# Mutating a nanobody against a bacterial calcineurin-like phosphoesterase domain

Target sequence: MEETCYSIDIQGARIIALNSHRQQADQVPWLEERLKNNPNRWTIVTFHHPILSSAKGRDNKELRDLWKPVFDKYKVDLVLQGHDHTYARAGFEKVPSSINAKQKSGTMYVVSVSGSKMYDLVPQDWMARRGEDTQLYQIVRVERDRIVYESRTATGEKYDAFELRKRPGRANDLIDRNPKTPERRRPATKPPAE

Starting nanobody: QVQLVESGGGLVQAGGSLRLSCAASGRNSNVVTVGWFRQAPGKEREIVGAINALGINTYYADSVRGRVTISRDYAQNTVYLQMNSLKPEDTAVYYCAATNEIILGAIHLESQYSYWGQGTQVTVSS

Structure prediction before any mutation:
């Protein structure tokens, strides 16, 4: 049974895997304990069903209302989400806090493509880098004072990148390393009239 | 620097089992992603399987699927490769490889791995 939630401390990070398939509310007390009693400089949360969704018809408001306030309360650094078969990475200043909508979350959110089936991306204001119709993989390196993130195509070409720099007592700094290549998007072409 | 030491190789008859171990030591030896590779005589090195610390990205090569399992013991900083139903074509030097990067997708690619052990010989007799 690989469907339970768990955490591991490694390389100065606590990595928390949540089960977005079931018992989502029951995980909250455990999640709060792991976040409250975290001696690490970095916190990364990962789960399958996104709470900031990039694909048409895939929004999960109920799960977002349950989990995002906890991430915001404990200032999670990076959230890695799957499922949507499209790519989106948040603008660091574009995600409001669920605790105080006049403040920014301070959490970086990524939705990644998995598998060969691709969905239509729905552009949203929180997105700074988007991708559809493209297989991507991600590399995350955790260092003492920074997280280095890269997203690459199947041939190894860098598609997206950023660094989070830890700042004691305040929000992380973001260094955006987006290569500024054109986003891979489906053409907005209507079918020809018959 | 991370050092990786494989053990548990040896001679086994076809149909048998072996468990290989990879012990990590040295500075920053709590590696995040671990792969097992093998190289048969006269062939290129190939992936056997890989697992990351999150447990959500696991890869097994088709040639060994259903016969091998990778597991980790975080307290001992050791990764295991359990091989069952061994065949003569499994004869190879088996290498443990690791990186301190979280890799989502493509963990089968050899270029993703920064640290390599020296290998342990597995010989499967007919």
């Amino acid at each position: 049974m690989e469907e339970t939630c768990y955490s591991i401390d490694i390389q100065g990070a606590r990595i928390i895997a949540l089960n977005s398939h079931r018992q989502q509310a029951d995980q909250v007390p455990w999640l709060e304990e792991r976040l409250k009693n975290n001696p690490n400089r970095w916190t990364i949360v990962t789960f399958h069903h996104p709470i900031l969704s990039s694909a048409k018809g895939r929004d999960n408001k109920e799960l977002r209302d349950l989990w995002k306030p906890v991430f915001d309360k404990y200032k999670v650094d990076l959230v890695l989400q799957g499922h949507d078969h499209t790519y989106a990475r948040a603008g660091f200043e574009k995600v409001p806090s669920s605790i105080n909508a006049k403040q920014k979350s301070g959490t970086m959110y990524v939705v990644s493509v998995s598998g060969s089936k691709m969905y239509d991306l729905v552009p949203q204001d929180w997105m700074a880098r988007r991708g559809e119709d493209t297989q991507l993989y991600q590399i995350v390196r955790v260092e003492r004072d920074r997280i280095v993130y890269e997203s690459r195509t199947a041939t190894g070409e860098k598609y997206d990148a950023f660094e989070l720099r830890k700042r004691p007592g305040r929000a992380n700094d973001l260094i955006d390393r987006n290569p500024k290549t054109p986003e891979r998007r489906r053409p907005a072409t209507k079918p020809p009239a018959e | 620097q991370v050092q990786l030491v494989e053990s548990g190789g040896g001679l086994v008859q076809a149909g048998g089992s072996l468990r290989l171990s990879c012990a990590a030591s040295g500075r920053n030896s709590n590696v995040v992603t671990v792969g097992w590779f093998r190289q048969a005589p006269g062939k290129e090195r190939e992936i056997v399987g890989a697992i990351n610390a999150l447990g959500i990205n696991t890869y097994y090569a088709d040639s060994v699927r259903g016969r091998v399992t990778i597991s980790r013991d975080y307290a001992q900083n050791t990764v295991y490769l359990q091989m069952n139903s061994l065949k003569p074509e499994d004869t190879a030097v088996y290498y443990c490889a690791a990186t301190n990067e979280i890799i989502l997708g493509a963990i089968h690619l050899e270029s993703q791995y920064s640290y390599w052990g020296q290998g342990t010989q597995v010989t499967v007799s007919s």

The site lay mainly on target strands carrying Y6 to I10, I15, L80 and Y137 to R141. All three nanobody CDR loops touched it. Each chain is numbered sequentially, without an antibody numbering scheme, and residues are the binder's unless called the target's. All structures and outcomes here were computed, not measured.

## A to L at position 53, A to R at 106

A53 in CDR2 grazed target Y6, I8 and I10; A106 in CDR3 packed against target Y137. The mutations gave a binder predicted to equal the starting design, and were dropped. L53 found no stable partner, while R106 added target A154 and a hydrogen bond to target Q135. Q112 lost its hydrogen bond to target Y137, perhaps offsetting this.

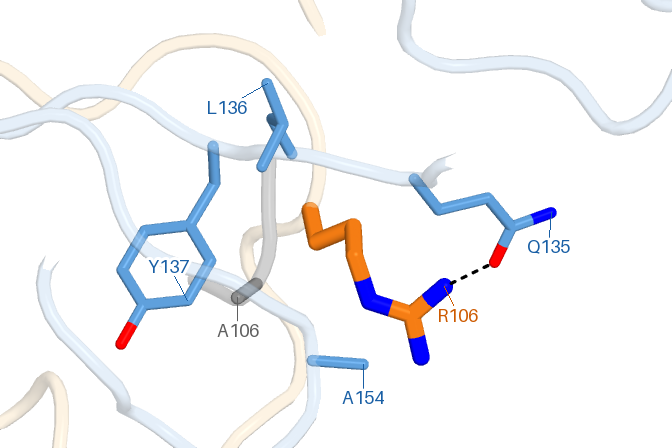
A to R at position 106 near target Q135, Y137 and A154, with the old side chain gray, the new orange and target residues blue. In every panel, a dashed line is a polar contact in that particular model; the description keeps to bonds found in a majority of the models.

## V to T at position 31

V31 in CDR1 brushed target I10. On its own, this mutation appeared to disfavor predicted binding and was discarded. T31 made the same faint contact, leaving little local explanation, although Q112 again lost its hydrogen bond.

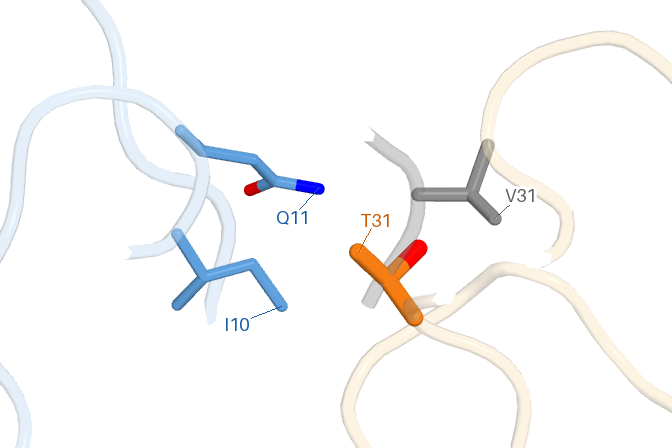
V to T at position 31 near target I10 and Q11.

## G to L at position 55, E to L at 101, A to R at 106

G55 made a backbone hydrogen bond to target Y6, and A106 rested on target Y137. E101 lay against target I139 and R141, forming a salt bridge with the latter. In a word, the prediction was better, and this variant became the best design so far.

L55 kept the backbone bond, L101 kept both neighbors without the salt bridge, and R106 hydrogen-bonded to the backbone of target A154. A53 also gained a backbone bond to target Y6, and L54 reached target T46. Added nonpolar packing may have outweighed the lost charge pair, but no single mutation could be credited.

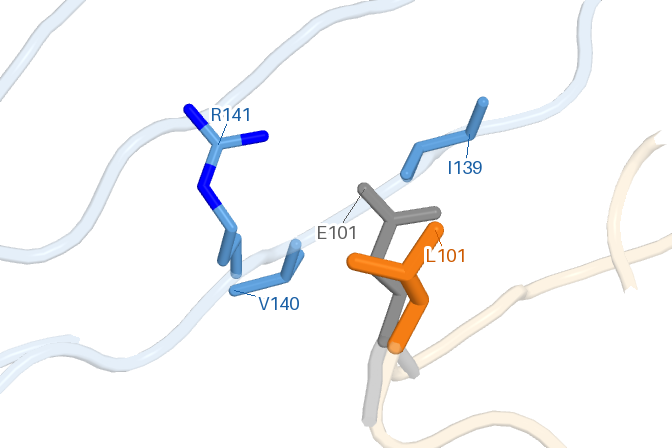
E to L at position 101 near target I139, V140 and R141.

## L to R at position 54, I to R at 102

L54 touched target I15 and T46; I102 touched target I15 and V140, pairing backbones with V140. The predicted consequence for complex formation was a large loss, and both mutations were rejected. No reliable binding arrangement emerged, plausibly because burying charge against nonpolar surface is costly.

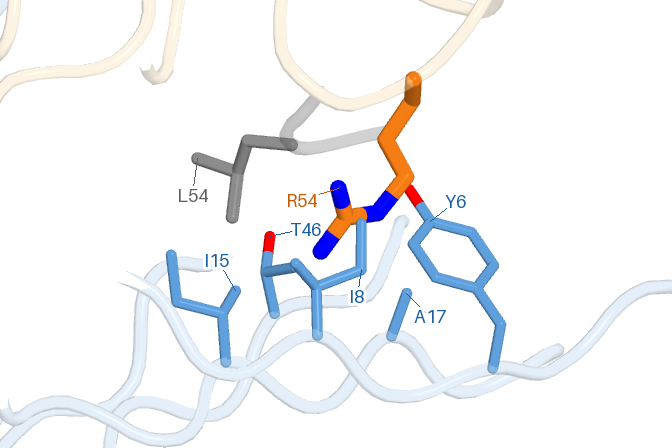
L to R at position 54, overlaid on the earlier pose, near target Y6, I15 and T46.

## N to Q at position 30, L to Y at 54, R to K at 106

N30 skimmed target D9 to Q11, L54 contacted target I15 and T46, and R106 held target Y137 and A154. Predicted affinity fell, so the variant was set aside. Q30 packed against target I10, Y54 exchanged target T46 for Y6, and K106 touched only target Q135. Either the bulky ring or the lost arginine contacts could have been responsible.

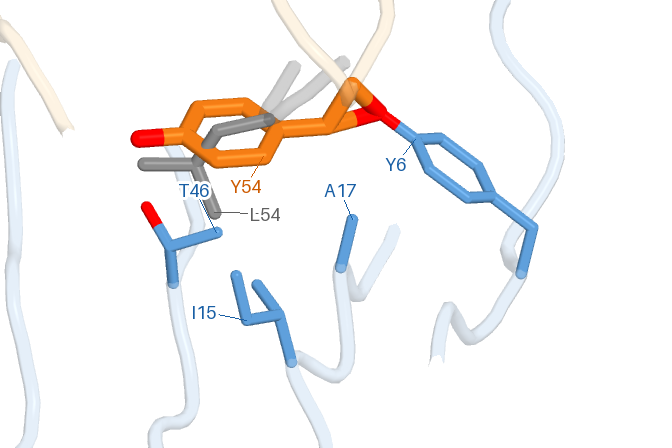
L to Y at position 54 near target Y6, I15 and T46.

## L to M at position 54

L54 sat against target I15 and T46, its backbone bonded to target Y6. Methionine gave a binder predicted to match the best design so far, and was not adopted. Similarly sized and nonpolar, it preserved those contacts, although R106 lost its bond to target A154.

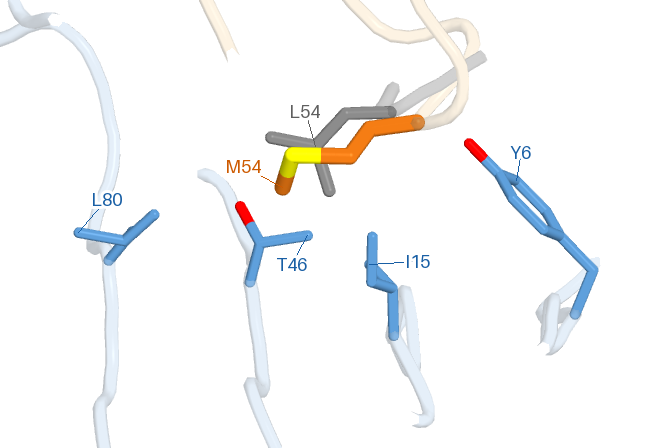
L to M at position 54 near target Y6, I15 and T46.

## L to V at position 54

This mutation shortened the same leucine beside target I15 and T46. By itself, it appeared to favor predicted binding and was carried forward. V54 retained target T46, while both it and L55 gave up their backbone bonds to target Y6. L55 gained packing on target F47, and N30 engaged target I8 and the backbone of D9. The smaller side chain probably let its neighbors settle more closely.

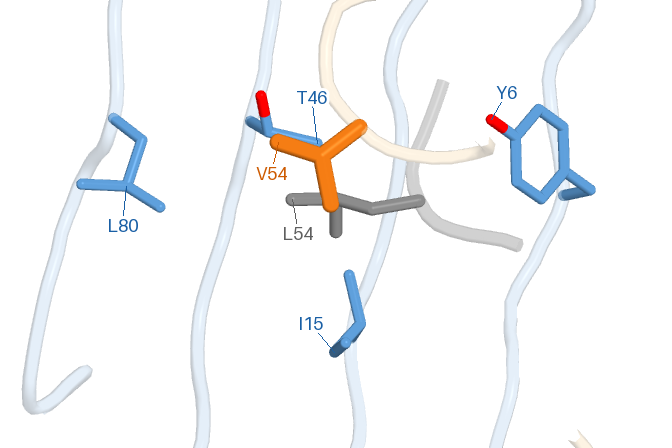
L to V at position 54 near target Y6, I15 and T46.

## V to M at position 31, L to F at 55, L to T at 101

V31 grazed target I8 and I10, L55 packed against target F47, Q81 and G82, and L101 covered target I139 and R141. The computed verdict was much worse, and nothing was kept. M31 stayed peripheral, F55 made only glancing contacts, and T101 lost target I139. Poorer packing in two loops was the likely cause.

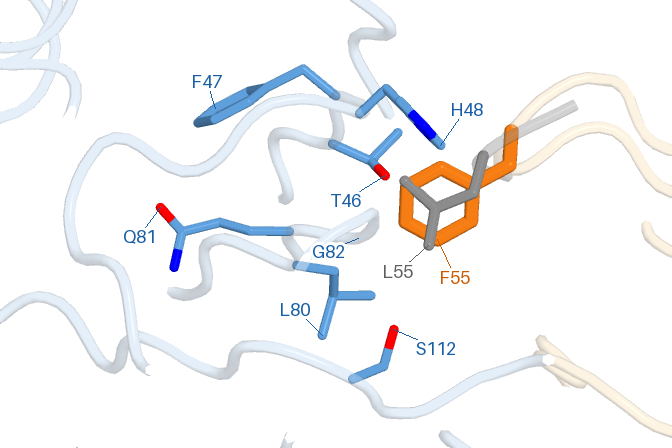
L to F at position 55 near target F47, Q81 and G82.

## L to F at position 55, I to T at 56, N to R at 100

L55 contacted target F47, Q81 and G82; I56, target E3 and Y6; and N100, target I10 and Q11. The modelled effect on complex formation was a loss, so these were discarded. F55 packed only against target T46, T56 scarcely reached target Y6, and R100 held target Q11 without I10. Phenylalanine had twice failed to reproduce leucine's contacts, suggesting a shape mismatch, though it was never tested alone.

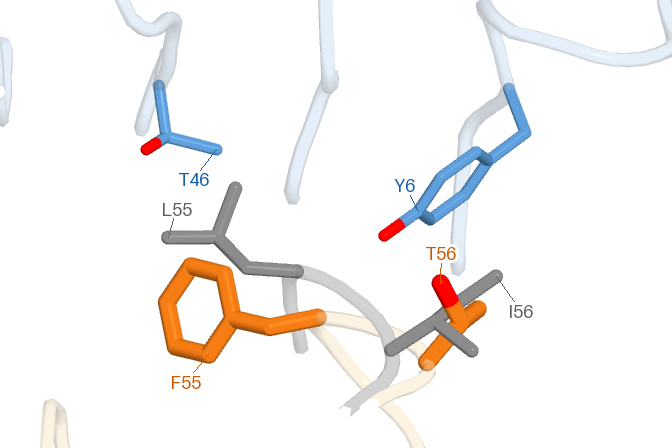
L to F at position 55 and I to T at 56 near target Y6 and T46, with the old binder overlaid on the new pose.

## A to M at position 53

A53 packed against target Y6 and bonded to it through its backbone. Methionine lowered predicted affinity and was rejected. It only brushed that tyrosine, the binder shifted, and N30 and V54 lost packing. As with leucine earlier, extra bulk apparently found no useful place here.

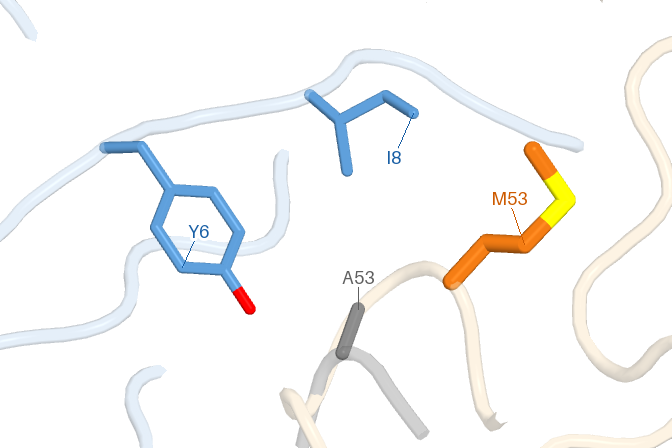
A to M at position 53 near target Y6 and I8.

## V to R at position 54, I to P at 102, R to L at 106

V54 touched target T46, I102 paired with target V140, and R106 held target Y137 and A154. The variant was predicted to be a far poorer binder and was abandoned. It had no dependable pose. Proline lacks the amide hydrogen used in strand pairing, and arginine again brought charge to position 54; either might have sufficed.

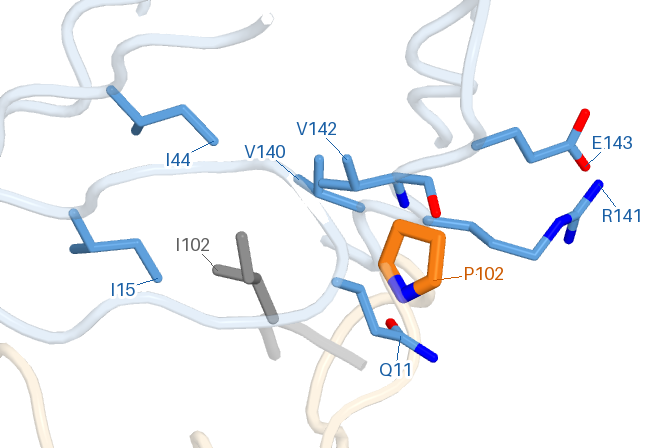
I to P at position 102, overlaid on the earlier pose, near target I15 and V140.

## V to W at position 31

V31 lay just within reach of target I8 and I10. Taken alone, the mutation appeared neutral for predicted binding and was not retained. W31 made no lasting contact, so the ring probably stayed outside the interface.

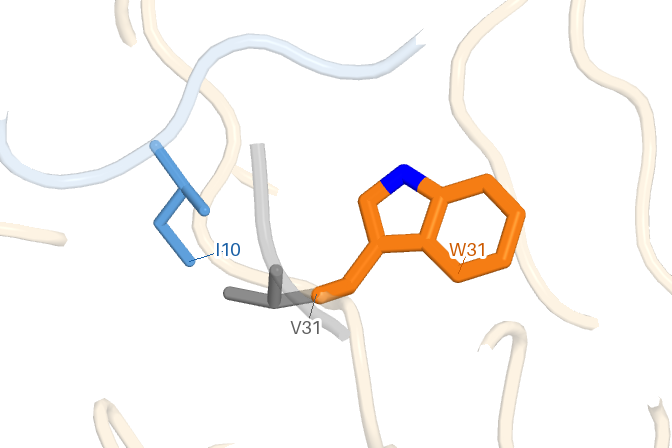
V to W at position 31 near target I10.

## L to Y at position 101

L101 packed against target I139 and R141. Much worse summed up the prediction, and leucine stayed. Y101 kept both partners, but the binder shifted, separating N30 from target I8 and D9, and V32 from target I10. The larger ring seemingly fitted only at CDR1's expense.

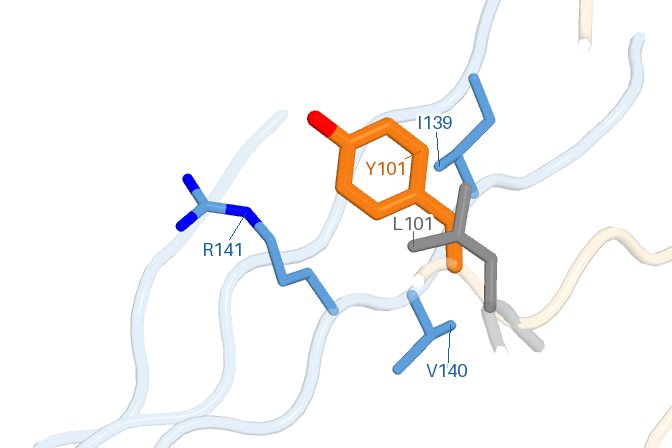
L to Y at position 101 near target I139, V140 and R141.

## I to L at position 103, L to I at 109

Within CDR3, I103 grazed target Q138 and L109 had no consistent partner. The predicted result for complex formation was a gain, making this the best design so far. L103 packed against target I139, while I109 remained unengaged. Different branching may have improved the fit at position 103, but the mutations were not separated.

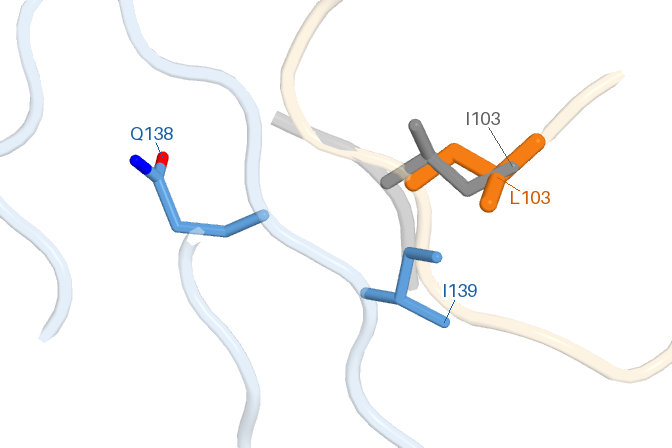
I to L at position 103 near target Q138 and I139.

## V to L at position 54

V54 now contacted target I15 and T46. Restoring leucine lowered predicted affinity, so valine remained. L54 regained its backbone bond to target Y6 but lost target T46. L55 left target F47, and framework Y74 left target Y6. This supported the inference that compactness here helped neighboring residues pack.

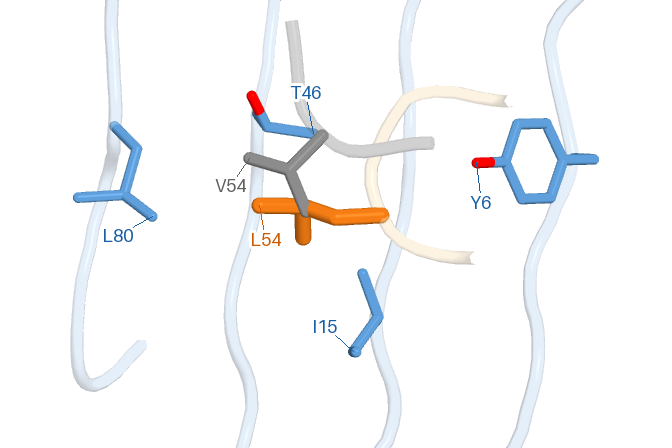
V to L at position 54 near target Y6, I15 and T46.

## L to A at position 103, R to M at 106

L103 rested on target I139; R106 touched target Y137 and bonded to the backbone of target A154. The variant was predicted to bind as well as the best design so far, and was not adopted. A103 largely lost contact, M106 packed against both of arginine's partners, and CDR2 gained contacts with target Y6, T46 and L80. Gains and losses may have cancelled.

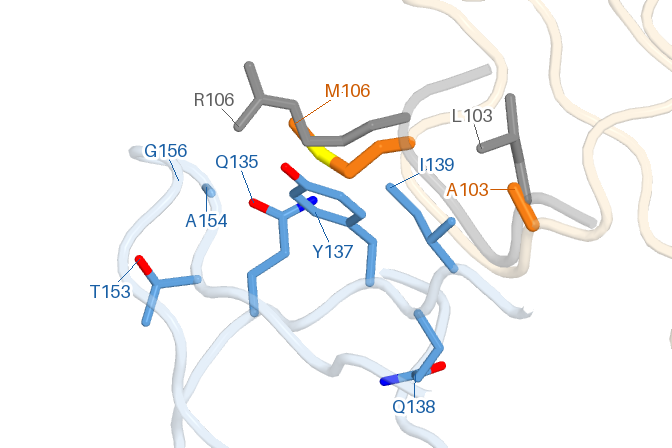
R to M at position 106 and L to A at 103 near target Y137, I139 and A154.

## V to T at position 31

V31 still only skimmed target I8 and I10. In this background, threonine appeared neutral for predicted binding and was not kept. It made the same marginal contacts, which did not explain its earlier penalty.

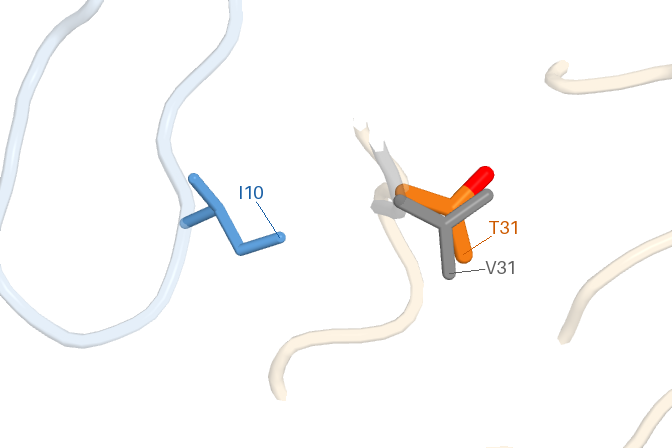
V to T at position 31 near target I10.

## The resulting design

The best design overall carried V54, L55, L101, L103, R106 and I109. It was predicted to bind far better than the starting nanobody, with a confidently modelled interface.

Final sequence: QVQLVESGGGLVQAGGSLRLSCAASGRNSNVVTVGWFRQAPGKEREIVGAINAVLINTYYADSVRGRVTISRDYAQNTVYLQMNSLKPEDTAVYYCAATNLILLGRIHIESQYSYWGQGTQVTVSS

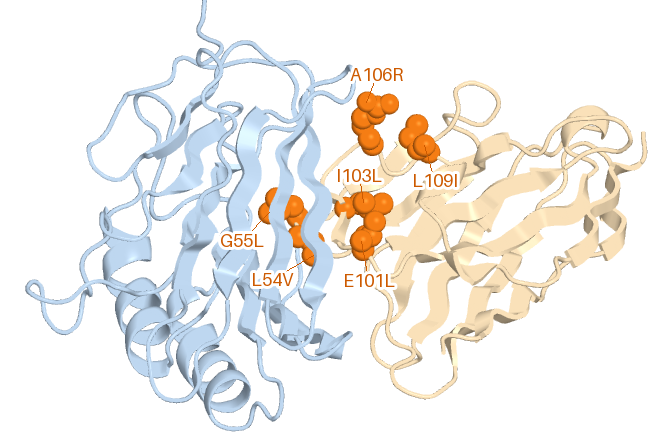
The final complex, with the target pale blue, the binder pale orange and side chains differing from the start as orange spheres.

## What the predictions favored

This target favored modest aliphatic side chains supported by backbone hydrogen bonds. In CDR3, I102 and L104 paired with the backbones of target V140 and Q138, while L101 and L103 covered target I139. The starting salt bridge was dispensable. Position 106 suited a long side chain reaching target Y137 and A154, either arginine or, in one combination, methionine.

In CDR2, the predictions favored small A53 beside target Y6, compact V54 against target I15 and T46, and L55 against target F47 and Q81. N30, V32 and Y74 covered the target's Y6 to I10 stretch, whereas mutations at position 31 brought no gain.

The clearest things to avoid were methionine at 53, leucine in place of valine at 54, and tyrosine at 101. Arginine at 54 or 102, proline at 102 and phenylalanine at 55 were also suspect, although they were tested only alongside other mutations.